# A helical minibinder against an IS200-like transposase domain

The target was a transposase IS200-like domain-containing protein from candidate-phyla bacteria, and the sequence used may be a single domain of it.

Target sequence: MRKKHRDSQKRIYIPNVCYFLTTNTLQRYPYFMEPIFCEIFMENLKLCKELKGFELYGWFLGYDHIHLQIKSGECFSYSGIMHFLKRNFSHNINLIMGYIEGADNYPRLQFRGILKKYRTQFLQKYPHSHPFPQFRWQKSYHDHYIRDEHDFMIHLKYLEYQILKHNMSKDWKYTFLNPEYEDLLDDSY

Starting binder, 67 residues: MLTDKELENAAEDIKFHVREPAIDVADDMEAEAGGDDEKDEEIEKALKDFLDKVSDIVDELLEKAKQ

Backbone model:
């Protein structure tokens, strides 16, 4: 796993600091054109937030990438949060697609029910075969330390712009602007 | 005449508008490389080097503008 740091002094780990994070699917394959995978990602984001205790100020799920604007707590670094989110999602989506078998060494009892629900939906939609390659993230991800309120607001505006930037439908559901996901958001500052 | 804070905000705006498109380009190049670890590493190194140089130039401009 490779991490990027723009300024070694400015990018040392300090708890309770805000980051803008970007990660892409391998080769930019547009997995998230399939809504089942979007819903699984949202459940994984919710689970990760519950288990790692970070604050979430903004997010966007595009066809082939995600953006997160988060503040880590004292227990887990932003890189640990990203590692958990990316690894857990890859494992779960590949289980659903049938690329790995269902031996899960990490009991997540409440999440097992959610995963079974989406696997059932996936198999109903793709009963014999499906077109998706085995899911992988691009190995690197990009991190930017949010230095102050101005930088914070620029990045929130950038998140708002993502629908337009990527020519998404205007009713694109998987953005922090959707009131359906308001419970995931924290008050900033 | 701009305040020091307004100049700092402008410098951050310049860095942002360079950084985000540069990351997009690097990610596109990595996607075309097909997951080749050596190519990805070369692209990421070049990106980092470029952004560090841009940051240095913008910081120098900022300090000159402040006096």

The site combined a helical surface (target H150, D151, I154, H155, Y158 and K165), strand residues (including target N24 and H142 to H144) and neighboring loops (including target Q27, R28 and Q138 to Y141). The binder lay across it mainly with helix 1, while helix 2 met the loop around target K139 and S140. All structures and binding outcomes described here came from computation, and none was measured.

## The loop at target Q138 and S140

E30K, in binder helix 1, ranked far higher than the starting design. The glutamate had packed on target Q138 and hydrogen-bonded to it. The lysine kept the packing but bonded to target S140 instead, and the pose shifted. In helix 2, binder D40 gained hydrogen bonds to the side chain and backbone of target S140, and binder E41 settled against target K139. A long, positive side chain in this acidic binder may have let both helices sit better on the loop. This design became the running best.

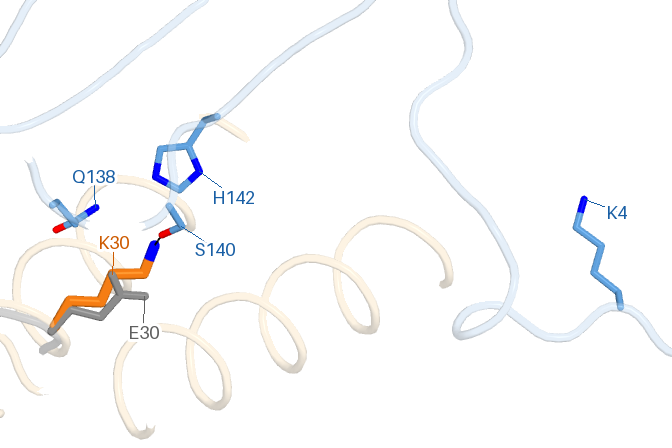
E30K near target Q138, S140 and H142, with the old side chain in gray, the new one in orange and target residues in blue. The close-ups each come from a single predicted structure, whose polar contacts are dashed; the discussion ignores those that don't recur across predictions.

## Binder helix 1 at target Y158

E20P was predicted to destabilize the complex severely. Binder E20 had rested on target Y158, whereas the proline variant yielded no reliable pose. Proline lacks the backbone NH that a helix needs for hydrogen bonding, and placing one directly before binder P21 probably distorted helix 1. The substitution was dropped.

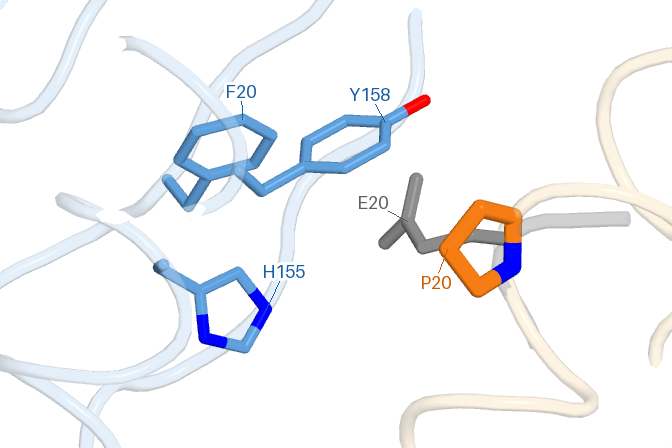
E20P beside target F20, H155 and Y158.

With E20M, computed binding went up. Methionine packed on target Y158 as glutamate had, and binder E12 gained a salt bridge to target R147. A flexible, nonpolar side chain that is comfortable in a helix plausibly suited the aromatic ring better than a charged one. The running best now carried E30K and E20M.

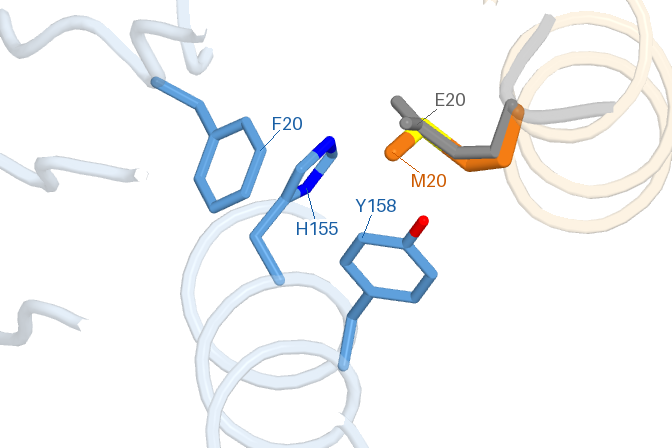
E20M beside target F20, H155 and Y158.

## The tip of helix 1 and the flank of helix 2

K5W, near the binder's N-terminus, left the ranking about where it was. The lysine's salt bridge to target D148 disappeared, the tryptophan found no lasting partner, and binder E12 lost its contact with target R147. These peripheral charge pairs apparently contributed little, as is common for salt bridges exposed to water. K5 was retained.

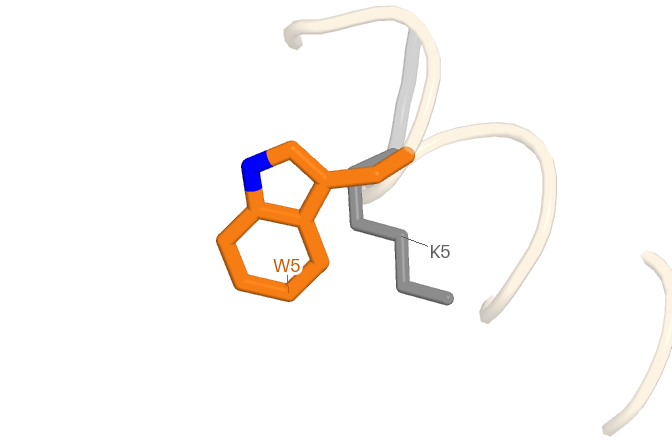
K5W, with the old binder overlaid on the new pose and no target residue near enough to be drawn.

The modelled interface deteriorated with L47A in binder helix 2. Leucine had only grazed target H142, and alanine made no consistent contact. Elsewhere, the hydrogen bond to target Q138 passed from binder D27 to binder K30, among other small changes. So faint a direct contact hardly explained the decline, and the leucine may instead have supported the packing between the binder's helices. L47 stayed.

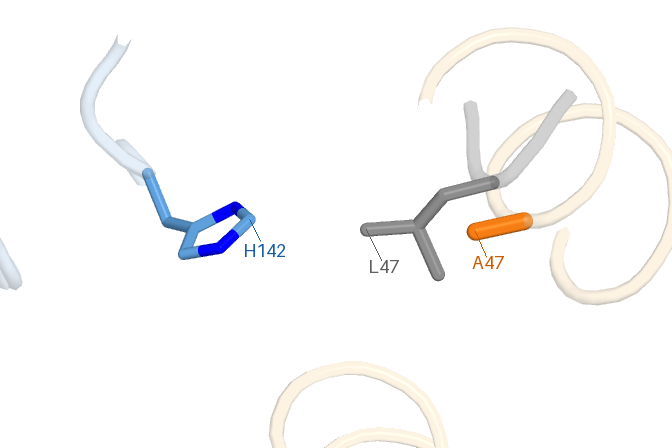
L47A next to target H142.

## The hydrophobic patch on the target helix

F16S was expected to reduce affinity sharply. In binder helix 1, the phenylalanine had packed against target I154, H155 and Y158. Serine merely brushed target D151, I154 and H155 and did not reach Y158. A small polar side chain probably left this patch largely uncovered, and a new salt bridge between binder D37 and target K139 did not make up for it. The running best kept F16.

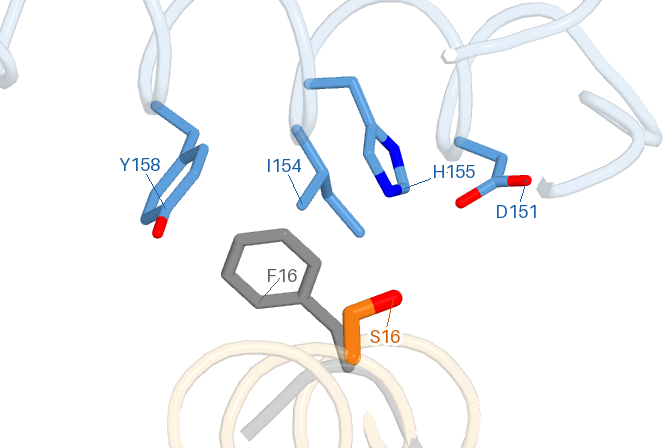
F16S facing target D151, I154, H155 and Y158.

## Binder helix 2 at target S140 to H142

E44H was predicted to stabilize the complex. In the running best, the glutamate had simply packed on target S140. Histidine kept that contact, added packing on target H142 and hydrogen-bonded to the backbone of target Y141. Its ring can offer both a flat surface and a hydrogen bond, which likely suited this junction of loop and strand. The gain came despite the loss of the salt bridge between binder E12 and target R147. E44H joined E30K and E20M in the running best.

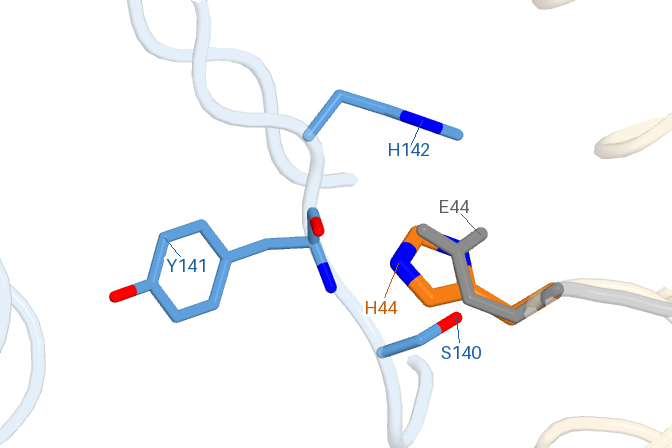
E44H alongside target S140, Y141 and H142.

## The edge at target H150

N9D, early in binder helix 1, made no appreciable difference to computed binding. Aspartate packed on target H150 as asparagine had, but it brought a negative charge close to target D148, whose salt bridge with binder K5 was lost. Farther away, binder D40 replaced binder D27 as a hydrogen-bond partner of target Q138. This edge seemed tolerant of some charge repulsion, and the substitution was not kept.

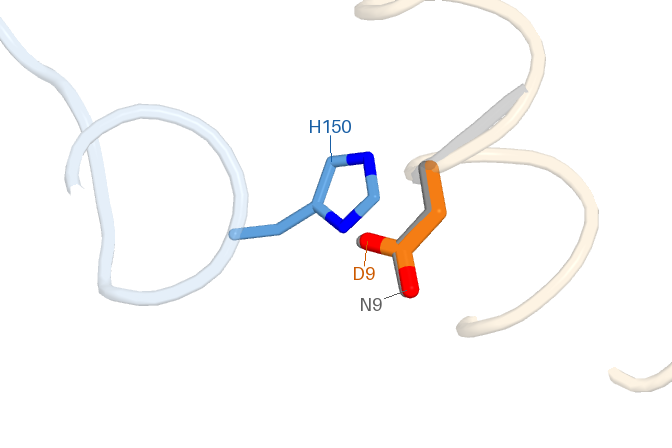
N9D against target H150.

## The polar network from target N24 to H142

D40Y, in binder helix 2, ranked far lower than the running best. The aspartate had packed on target K139 and hydrogen-bonded to both the side chain and backbone of target S140. Tyrosine gave this up for packing on target Q138. Other links to the loop also broke, from binder K30 to target S140, binder D37 to target K139 and binder H44 to the backbone of target Y141. The bulky ring probably could not fit where a compact carboxylate had, and so disturbed its neighbors. D40 was retained.

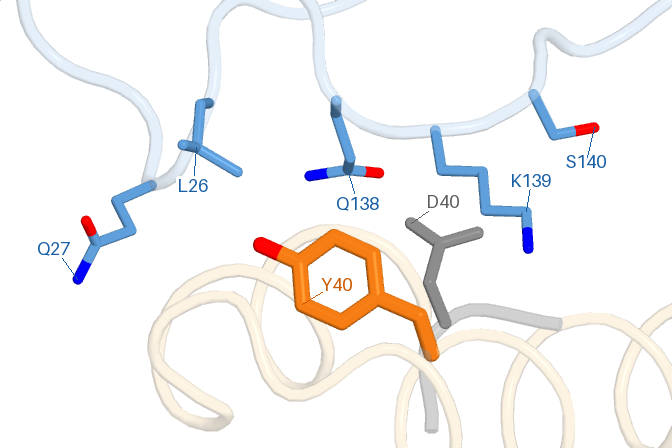
D40Y among target L26, Q27, Q138, K139 and S140.

The ranking held roughly steady with D27E in binder helix 1. Aspartate had hydrogen-bonded to target N24, Q138 and H142, while the longer glutamate kept only the bond to H142 and some packing on N24. Binder K30 lost its contacts with target Q138 and S140, but binder D40 gained hydrogen bonds to target Q138 and the backbone of K139. The network appeared able to rearrange around a longer acid, though with no benefit, so D27 stayed.

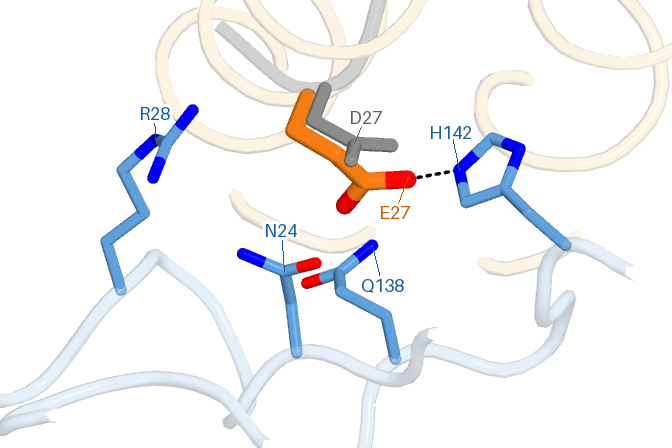
D27E among target N24, R28, Q138 and H142.

## The charge pair at target D143

K48N, in binder helix 2, was expected to leave affinity essentially unchanged. The lysine had formed a salt bridge with target D143, and asparagine made no stable contact in its place. That bridge evidently added little, and the design was not carried forward.

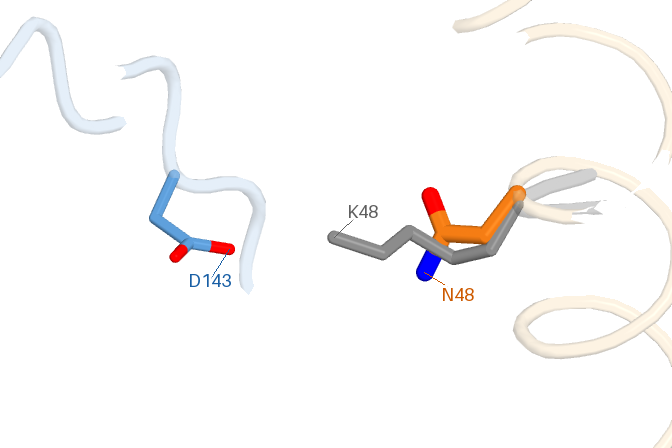
K48N opposite target D143.

Reversing the charge with K48E also gave a modelled interface about as good as that of the running best. Glutamate put a like charge near target D143, where the salt bridge had been. With positive, neutral and negative side chains faring alike, the position was probably exposed enough for water to screen the charges. K48 remained.

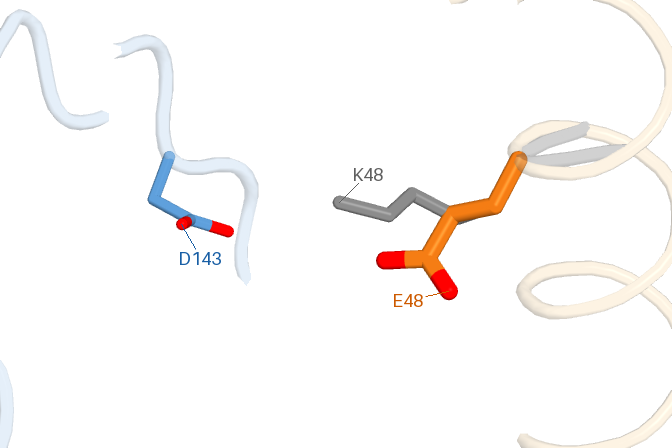
K48E opposite target D143.

## Binder contacts at target Q138 and H142

Computed binding went down with K30L. Leucine preserved the packing on target Q138 but could not make the lysine's hydrogen bond to target S140. The bonds from binder D27 to target Q138 and from binder H44 to the backbone of target Y141 were also lost, although binder D40 gained one to Q138. Since lysine outranked both glutamate and leucine, its positive, hydrogen-bond-donating tip seemed to matter. The S140 bond alone was unlikely to be the reason, because D27E had lost it without penalty. K30 was kept.

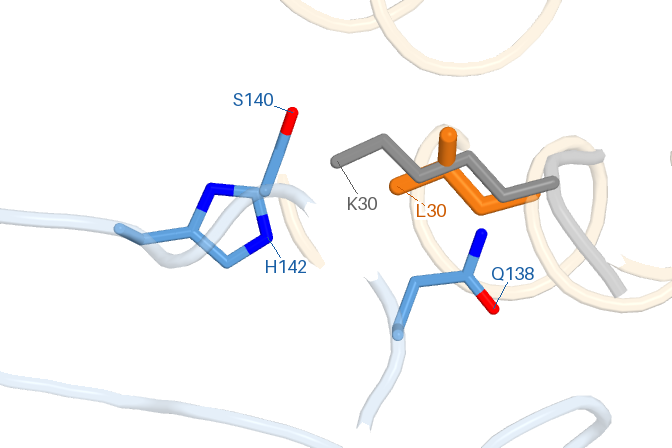
K30L near target Q138, S140 and H142.

L47P ranked lower than the running best. The light touch of leucine on target H142 vanished, and binder D40 and E41 both stopped packing on target K139. Proline may have bent helix 2, but alanine had also fared worse here, so the simplest inference was that the binder benefited from leucine's hydrophobic bulk. The substitution was discarded.

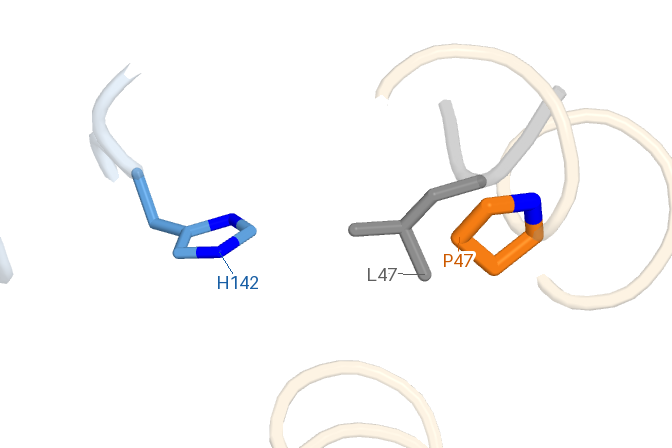
L47P next to target H142.

## Binder helix 1 along the target helix and strand

N9Y was predicted neither to stabilize nor to destabilize the complex noticeably. Tyrosine packed on target H150 just as asparagine had. Binder E12 also came to rest on H150, while the salt bridge from binder K5 to target D148 was lost. As with aspartate, this edge appeared to accept a different side chain without rewarding it, and N9 stayed.

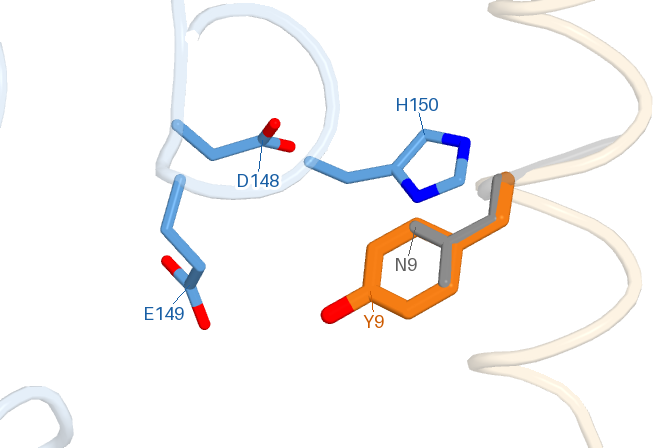
N9Y near target D148, E149 and H150.

With F16I, the modelled interface deteriorated. Isoleucine still packed on target I154 and H155 but lost the phenylalanine's contact with target Y158. Binder H44 also lost its bond to the backbone of target Y141, and binder K48 its salt bridge to target D143. The decline was milder than with serine, suggesting that a nonpolar side chain covered part of the patch but that the ring was needed to span it. F16 was retained.

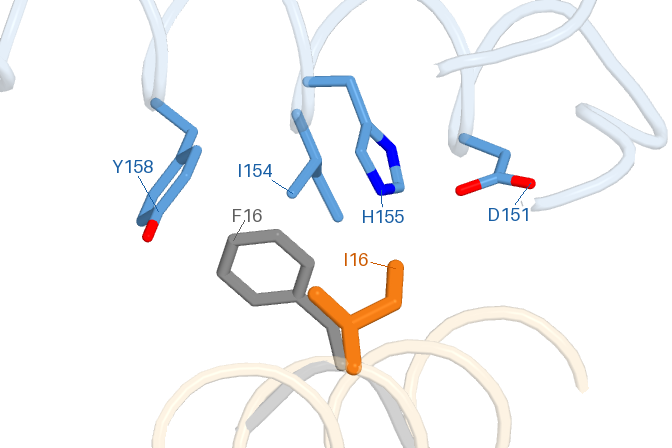
F16I facing target D151, I154, H155 and Y158.

I23V, in the middle of binder helix 1, ranked about level with the running best. Valine packed on target H142 as isoleucine had, and no other contact changed. The smaller branched side chain apparently sufficed, but it offered no gain and was not adopted.

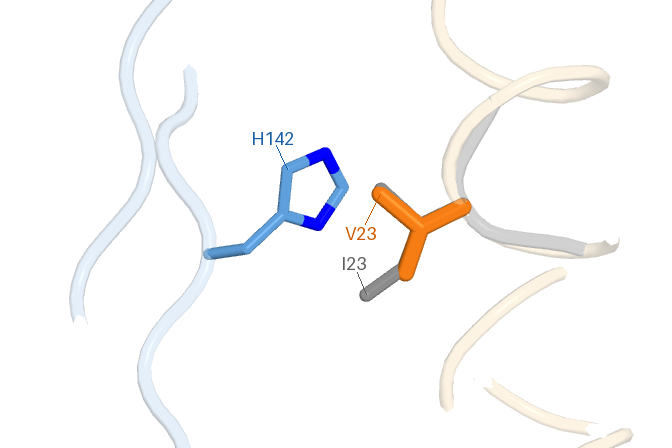
I23V beside target H142, with the old binder overlaid on the new pose.

D27L was expected to reduce affinity greatly. Binder D27 had hydrogen-bonded to target N24, Q138 and H142, and with leucine no trustworthy pose emerged, so no new contacts could be read. Because glutamate had been tolerated, the likely cause was the loss of a carboxylate, leaving polar target groups facing a side chain unable to bond with them. The running best was unchanged.

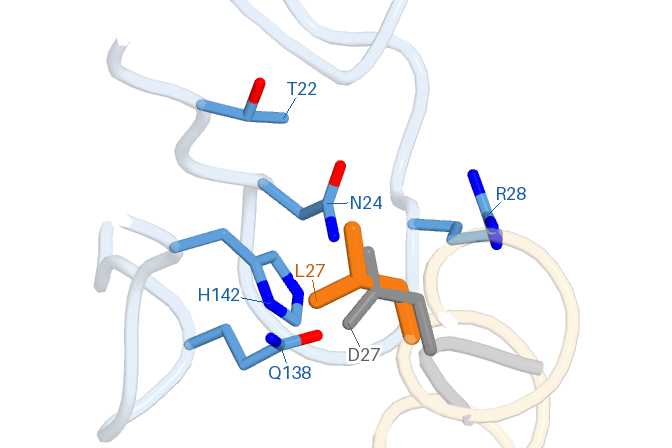
D27L overlaid on the earlier design's pose, among target T22, N24, R28, Q138 and H142.

## The complex and what the target favors

The best design overall carried E20M, E30K and E44H. It ranked far higher than the starting design, and its interface was predicted with confidence.

Final binder: MLTDKELENAAEDIKFHVRMPAIDVADDMKAEAGGDDEKDEEIHKALKDFLDKVSDIVDELLEKAKQ

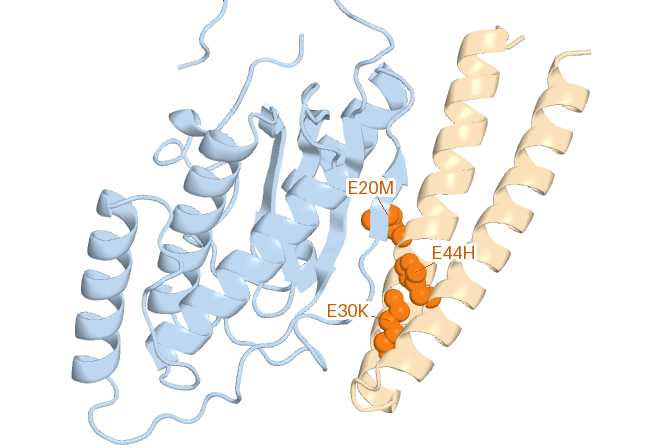
The whole final complex, with the target in pale blue, the binder in pale orange and the side chains that differ from the start as orange spheres.

On the target helix, the predictions favored hydrophobic cover: an aromatic ring at binder position 16 spanning target I154, H155 and Y158, and methionine at binder position 20 against Y158. On the target's loop and strands, they favored polar side chains of suitable shape. These were an acid at binder position 27 facing target N24, Q138 and H142, lysine at 30 by target Q138 and S140, aspartate at 40 on target K139 and S140, and histidine at 44 reaching target Y141 and H142. Leucine was preferred at binder position 47, possibly for the binder's own packing.

The predictions disfavored smaller side chains at binder position 16, leucine at 27 or 30, a bulky ring at 40, alanine at 47, and proline at either helical position tried. Binder positions 5, 9 and 48 were indifferent to the substitutions made, and 23 accepted valine. Peripheral salt bridges came and went with little effect, so the predictions favored fitting the hydrophobic patch and the polar network around target Q138 to H142 over pairing charges at the rim.